# Editing a minibinder against a PadR-family regulator

The target was the transcription regulator PadR N-terminal domain-containing protein from Bacillota.

Target sequence: MDKSQMMKGILEGCILKIIDKSETYGYEIVEQLQRYGFADVKEGTLYPLLLRLEKKGLIAATFKPSPLGPKRKYYNLTEPGKEYVAGFYEVWNEVKQTVEEIFSEEAER

Starting binder sequence: SNLTPEELEERERAAHFDIMQPIVDLAGELIERENRARGIDPDSEEGEEILMARLSEIAENLRKMNLAENPVIRKKLKARAAQ

Predicted structure:
């Protein structure tokens, strides 16, 4: 099982946190996810996720001029998006602690 | 420019993403319009599931079209990356 498969349900929280750190655009998000170790995340995976997050009102888009080709779509977090990120991290820490506790009981055998 | 080969490659992939973005955005708008015409509320759980499934398929098909291997498109991507 690779990291991308295990993290599939968590990917949205990570995307939102990347956007929370600074206004960014789609390819930069792909690059950062891959640099953090999500090597299997590609453009085709990210496009629908970003549109879903935008539709849910968690991120907002601004179009900025680009020298060649279409305008570049930049994202930033909305207030609901910031609330979601904080809640996600709280839940993540609870899950992480539970998993670590279960695995540590292996030594009692 | 004074960009390294790695920086140029990164800019080319970013340019490819930018070219694809409006296509995927338009596809999303059309899918929601179709859902409404069929009596499916785009904001419902069913409407969102249809949108995500259709967009994932479209994005994968666009990726498979191998746009980066087209000489004309590659030349445009390299020009965009160099700026």
């Amino acid at each position: 099982m690779d990291k991308s498969q295990m993290m599939k349900g968590i990917l949205e929280g990570c995307i939102l946190k990347i956007i929370d750190k600074s206004e960014t655009y789609g390819y930069e998000i792909v690059e950062q996810l891959q640099r953090y170790g999500f090597a299997d995340v590609k453009e085709g995976t990210l496009y629908p996720l970003l549109l879903r997050l935008e539709k849910k009102g968690l991120i907002a888009a601004t179009f900025k001029p680009s020298p060649l080709g279409p305008k570049r779509k930049y994202y930033n977090l909305t207030e609901p998006g910031k609330e979601y990120v904080a809640g996600f991290y709280e839940v993540w820490n609870e899950v992480k602690q539970t998993v670590e506790e279960i695995f540590s009981e292996e030594a009692e055998r | 420019s004074n960009l390294t080969p790695e920086e140029l490659e990164e800019r080319e992939r970013a340019a490819h993403f930018d070219i694809m973005q409006p296509i995927v955005d338009l596809a999303g708008e059309l899918i929601e319009r179709e859902n409404r015409a069929r009596g499916i509320d785009p904001d419902s759980e069913e409407g969102e599931e249809i949108l995500m499934a259709r967009l994932s398929e479209i994005a994968e098909n666009l990726r498979k079209m191998n746009l980066a291997e087209n000489p004309v498109i590659r030349k445009k991507l390299k020009a965009r990356a160099a700026q």

Every structure and outcome here reflects how a structure prediction model saw the interface, not a laboratory measurement.

## Design 1: Q21->S

In the binder's first helix, Q21 lay against target Y47 and K73 and hydrogen-bonded to target Y75. The Q21->S variant was predicted to bind less strongly than the starting design, which remained the incumbent. Serine only grazed Y47 and K73 and was probably too short to reach Y75.

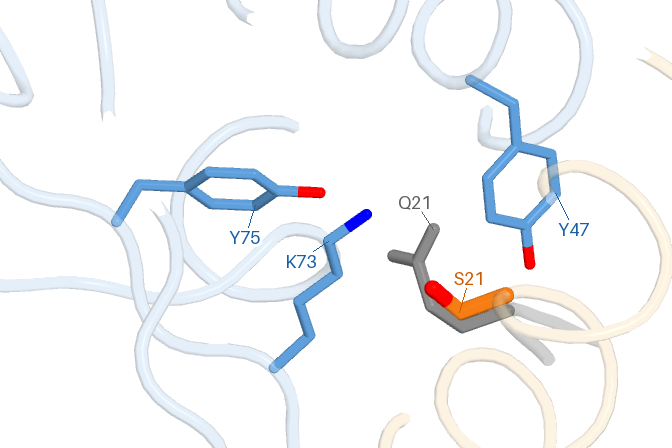
Q21->S, with the old side chain in gray, the new one in orange, and target Y47, K73 and Y75 in blue. These views use one predicted model apiece and draw its polar contacts as dashes; some don't hold up in repeat predictions, and the text doesn't count them.

## Design 2: D18->R

Binder D18, in helix 1, rested against target R72 and formed a salt bridge with it. Given D18->R, predicted binding dropped sharply. The binder could not be placed reliably, plausibly because an attraction had become a repulsion between arginines.

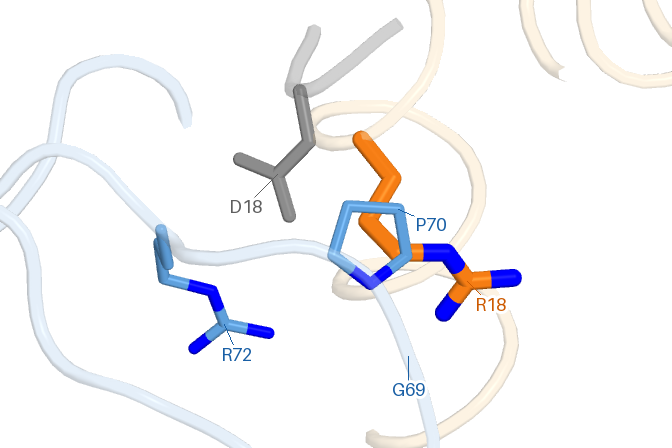
D18->R beside target G69, P70 and R72.

## Design 3: R13->F

R13, in binder helix 1, packed against and hydrogen-bonded to target Y27 while pairing with target E31. The R13->F variant was a weaker predicted binder than the incumbent. Phenylalanine kept the packing but could supply neither polar interaction, a loss that apparently outweighed new contacts elsewhere with target L68 and P70.

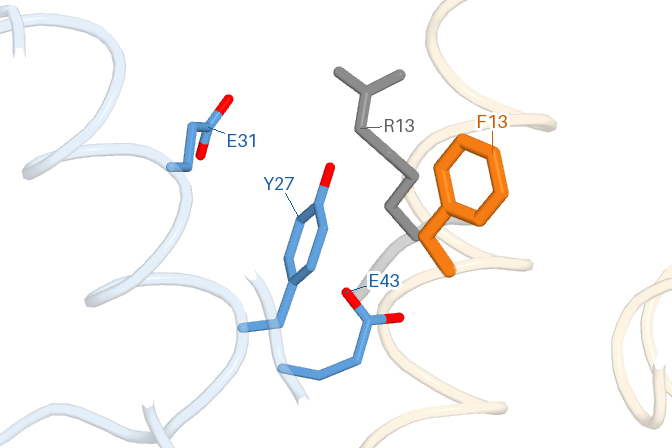
R13->F with target Y27, E31 and E43.

## Design 4: R63->D

R63, in binder helix 2, had no consistent contact with the target. The R63->D variant was computed to bind more strongly and became the incumbent. Aspartate accepted a hydrogen bond from the backbone of target G44, which may have anchored helix 2, although binder F17 lost a backbone hydrogen bond to target Y47.

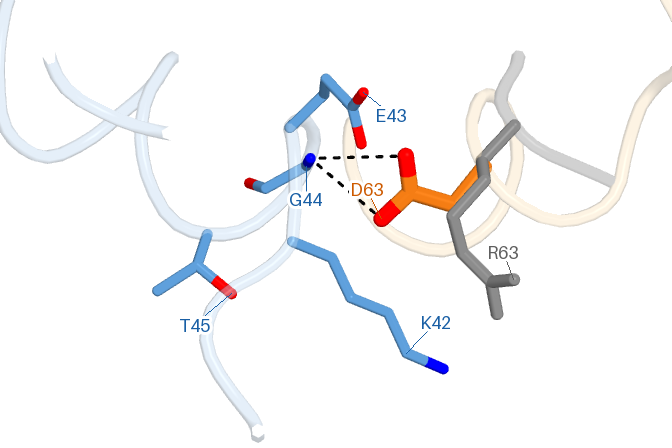
R63->D near target K42, E43, G44 and T45.

## Design 5: P42->D

The backbone of binder loop residue P42 hydrogen-bonded to target K55. With P42->D, modelled binding stayed about level, and the edit was not kept. That bond disappeared, as did the salt bridge from binder D43 to K55, suggesting that these loop contacts contributed little.

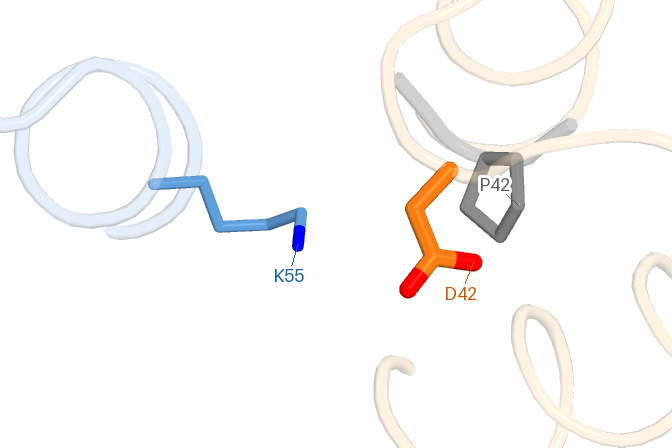
P42->D and target K55.

## Design 6: F17->W

F17, in binder helix 1, nestled among target G26, Y27, E43, L46 and Y47. The F17->W variant was a far weaker predicted binder than the incumbent. Tryptophan kept those neighbours and also reached target V30 and L50, so the contacts alone did not explain the result. The larger ring may have fitted the pocket poorly.

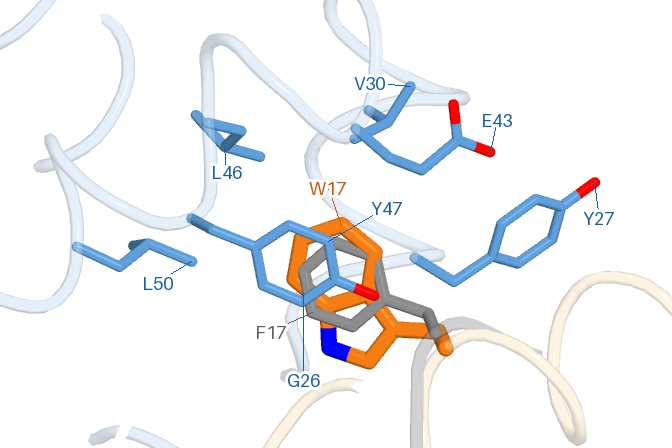
F17->W among target G26, Y27, V30, E43, L46, Y47 and L50.

## Design 7: F17->V and L51->Y

Binder F17 occupied that same pocket, while binder L51, in helix 2, leaned on target K55. The variant carrying F17->V and L51->Y was expected to bind less strongly than the incumbent. Valine no longer reached target G26 or L46, and tyrosine merely brushed target L51 and K55. An underfilled pocket was a plausible cause, though neither edit was tested alone.

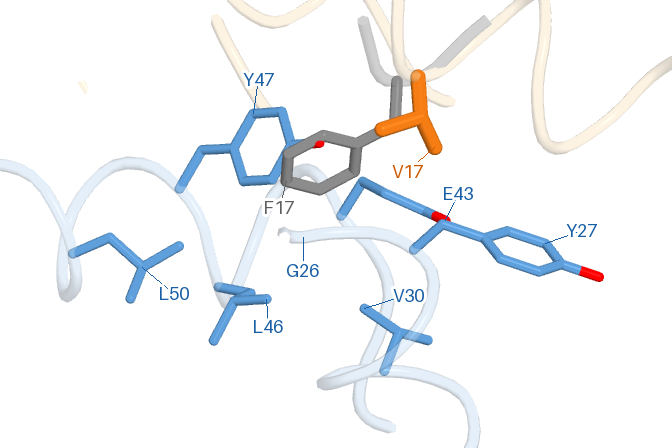
F17->V with target G26, Y27, E43, L46 and Y47.

## Design 8: Q21->D

Binder Q21 contacted target Y47 and K73, with its amide bonded to Y75. Given Q21->D, computed binding fell steeply, and no dependable bound arrangement emerged. As with serine, a shorter side chain probably could not replace glutamine, and partly burying a charge may have added a penalty despite the nearby lysine.

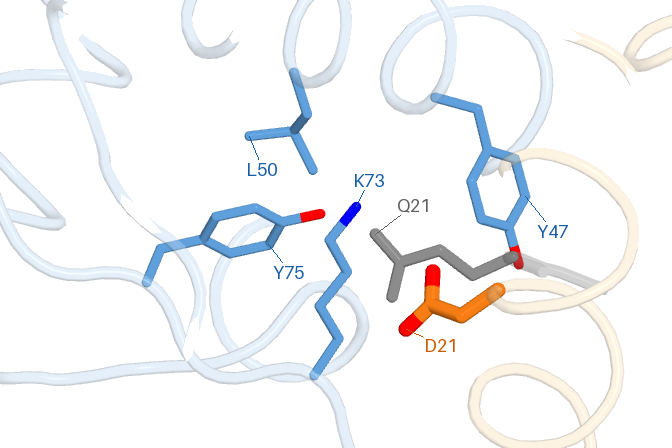
Q21->D beside target Y47, L50, K73 and Y75.

## Design 9: A14->Q and V24->A

In binder helix 1, A14 sat against target Y27 and V24 against target Y47. The variant with A14->Q and V24->A was a much weaker binder than the incumbent in the prediction. Both new residues kept their partners, leaving no clear explanation in the contacts. Crowding at position 14 or thinner packing at 24 could have contributed.

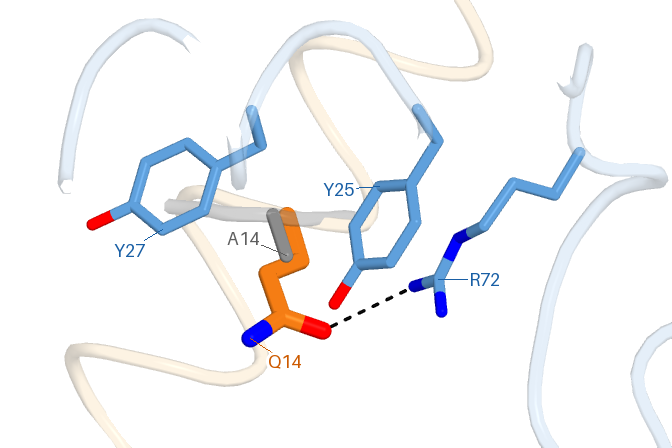
A14->Q near target Y25, Y27 and R72.

## Design 10: L55->E

L55, in binder helix 2, covered target P48 and L51. The L55->E variant was predicted to bind less strongly than the incumbent. Glutamate retained only P48, and other contacts shifted along helix 2 and the preceding loop. A carboxylate likely suited this nonpolar patch poorly.

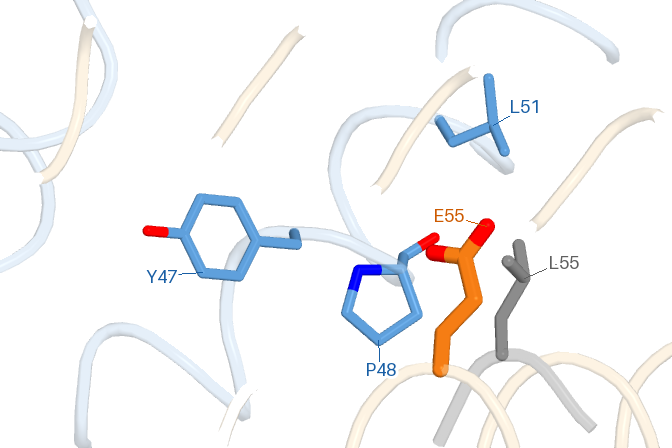
L55->E with target Y47, P48 and L51.

## Design 11: E12->I and E48->D

Binder E12, in helix 1, had no regular target partner, while E48, in helix 2, formed a salt bridge with target R52. With E12->I and E48->D, predicted binding rose, and both edits joined the incumbent. Isoleucine made no lasting contact, aspartate kept the bridge, and binder D63 gained packing against target K42, while some contacts elsewhere lapsed. These shifts did not clearly explain the gain, and neither edit could be credited alone.

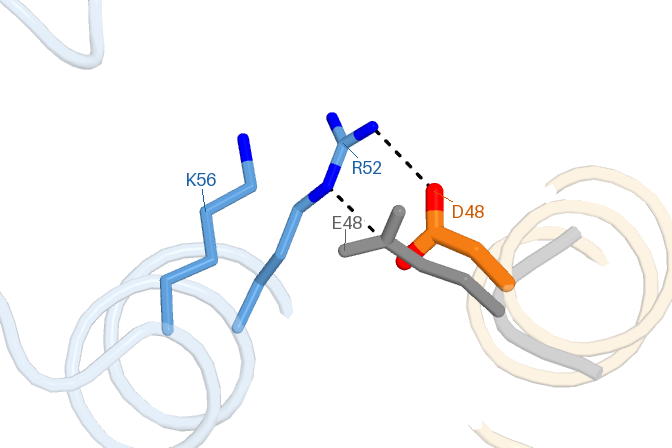
E48->D beside target R52 and K56.

## Design 12: D48->W and M52->E

In binder helix 2, D48 paired with target R52, and M52 lay across target P48, L49 and R52. The variant combining D48->W and M52->E was a far weaker modelled binder than the incumbent. Tryptophan rested on target R52 and K55, while glutamate kept P48 and bridged to target K8. Losing the R52 salt bridge and methionine's broader packing may both have mattered, and binder Q21 also lost its hold on target Y47 and Y75.

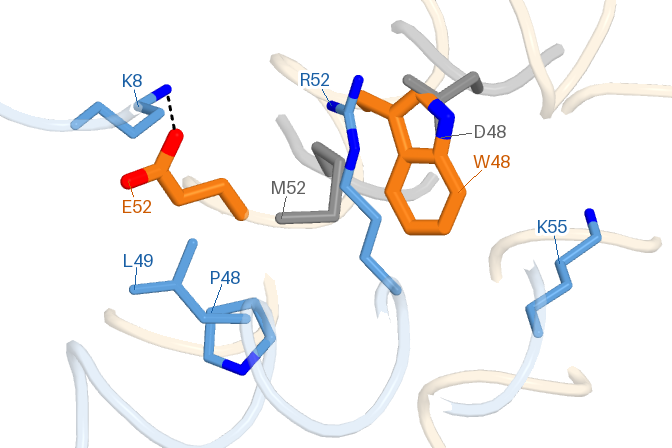
D48->W and M52->E with target K8, P48, L49, R52 and K55.

## Design 13: A14->W and D43->A

Binder A14 touched target Y27, and binder loop residue D43 only skimmed target K55. With A14->W and D43->A, the variant was computed to bind far less strongly than the incumbent. Alanine made no stable contact. Tryptophan added target P67, L68 and R72, but binder D18 lost its packing on target P70 and R72, and binder I19 lost P70. Bulk at position 14 may have displaced these neighbours, consistent with design 9, though neither design isolated it.

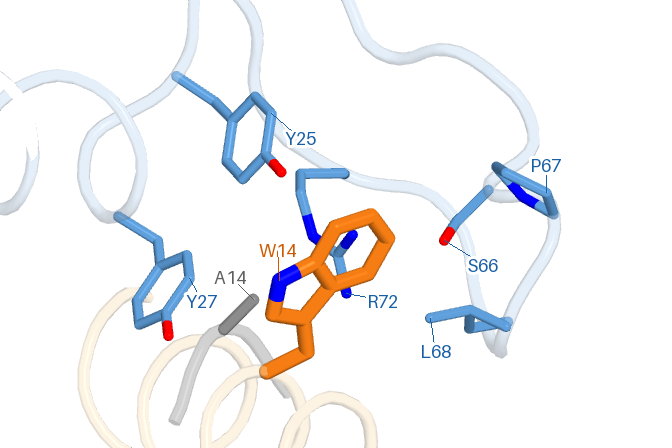
A14->W among target Y27, P67, L68 and R72.

## Design 14: M20->Y

M20, in binder helix 1, lay against target Y47. Given M20->Y, predicted binding held roughly steady, so methionine stayed. Tyrosine met the same ring, suggesting that either side chain could provide this packing.

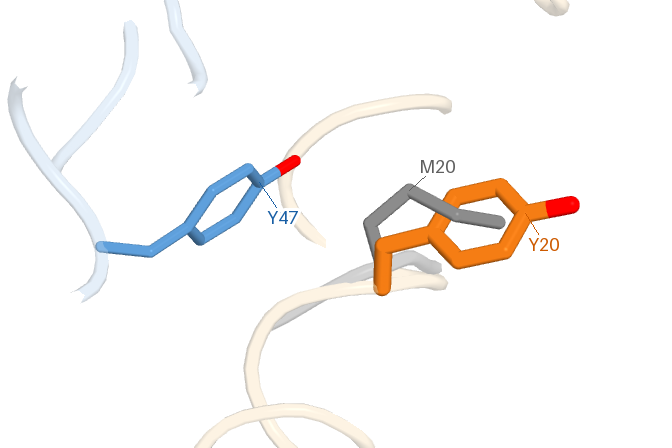
M20->Y and target Y47.

## Design 15: H16->V

H16, in binder helix 1, made only glancing contact with target Y47. The H16->V variant was a stronger predicted binder than the incumbent and replaced it. Valine likewise only grazed Y47, but binder R11 gained packing on target P67, binder R13 bridged to target E43, and binder D25 reached target L51. The benefit was perhaps indirect, through a change in how helix 1 sat.

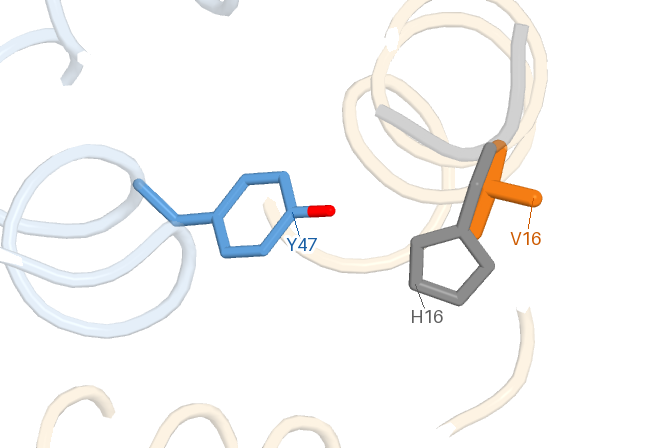
H16->V near target Y47.

## Design 16: S56->I

S56, in binder helix 2, scarcely reached target P48. The S56->I variant was expected to bind about as strongly as the incumbent and was not carried forward. Isoleucine did pack against P48, but perhaps added little where binder M52 and L55 already provided cover.

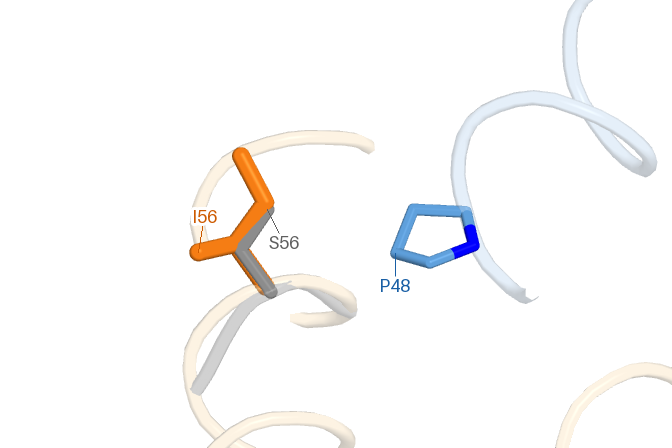
S56->I beside target P48.

## Design 17: F17->M

The ring of binder F17 contacted target G26, Y27, E43, L46 and Y47. With F17->M, modelled binding dropped. Methionine gained a backbone hydrogen bond to Y47 but missed L46, while binder M20 lost target Y47 and binder Q21 lost its bond to target Y75. A flexible chain probably filled the pocket less well than a flat ring of phenylalanine's size.

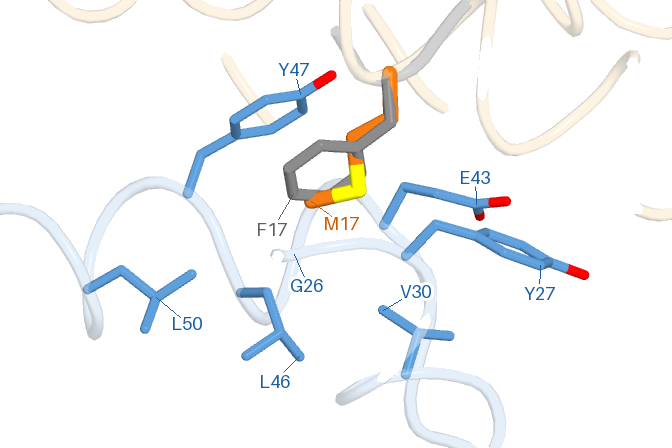
F17->M among target G26, Y27, E43, L46 and Y47.

## Design 18: E10->G and L77->G

Binder E10, in helix 1, sat near the like-charged target E31, and binder L77, in helix 3, packed against target L68. The variant with E10->G and L77->G was a weaker predicted binder than the incumbent. G10 hardly touched the target, and binder positions 11, 15 and 77 all lost L68. That loss, or glycine's tendency to loosen helices, may have outweighed any relief from repulsion.

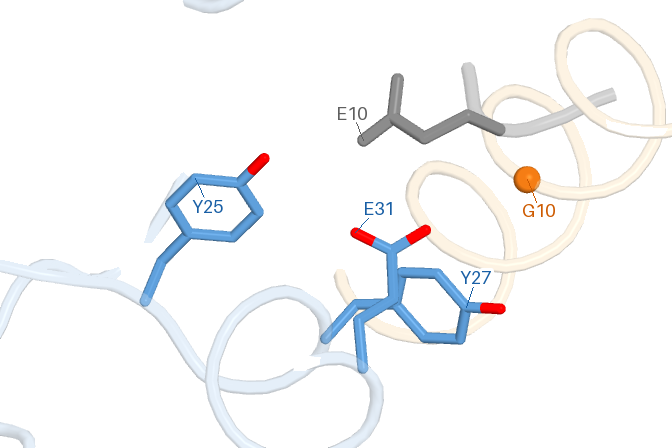
E10->G with target Y25, Y27 and E31.

## Design 19: R80->K

R80, in binder helix 3, hydrogen-bonded to the backbone of target L68. The R80->K variant was computed to bind about as strongly as the incumbent, which was retained. Lysine preserved the bond and also packed against L68, so either long donor seemed adequate.

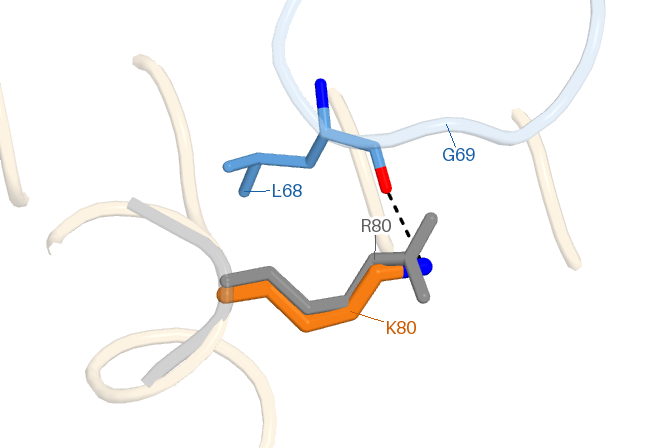
R80->K beside target L68 and G69.

## The best design

The best design came from design 15 and carried E12->I, H16->V, E48->D and R63->D. It was predicted to bind far more strongly than the start, with a confidently modelled interface.

Final binder sequence: SNLTPEELEERIRAAVFDIMQPIVDLAGELIERENRARGIDPDSEEGDEILMARLSEIAENLDKMNLAENPVIRKKLKARAAQ

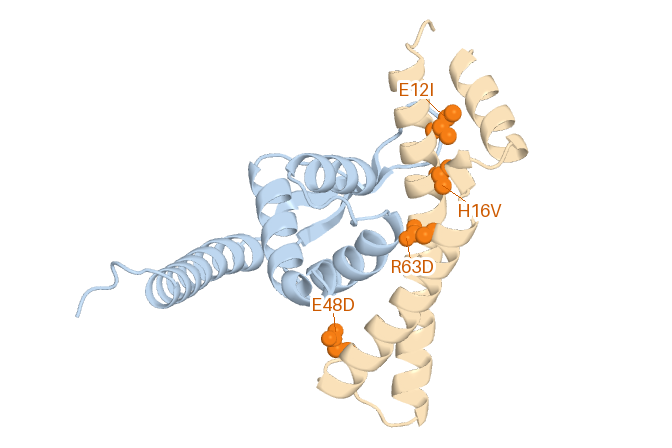
The final complex, with the target in pale blue, the binder in pale orange, and side chains differing from the start as orange spheres.

## What this target wants from a binder

The predictions favored an interface centred on binder helix 1. Position 17 did best with phenylalanine in the pocket lined by target Y27, L46 and Y47. Around it, they favored matched polar groups on the binder: R13 for target Y27 and a nearby glutamate, D18 for target R72, and Q21 for target Y75. Valine was preferred to histidine at 16, and paired edits suggested keeping 14 small.

On binder helix 2, the predictions favored nonpolar L55, and probably M52, over the patch around target P48, with D63 bonding to the backbone of target G44. An acid at binder position 48 facing target R52, and binder L77 against target L68, had support only from paired edits. Binder positions 20, 42, 56 and 80 tolerated the replacements tried.

The predictions argued against reversing the charge at binder position 18, shortening 21, removing the polar group at 13, or placing acids on the nonpolar patch. They also disfavored enlarging position 17, where tryptophan touched more of the target yet gave much weaker predicted binding.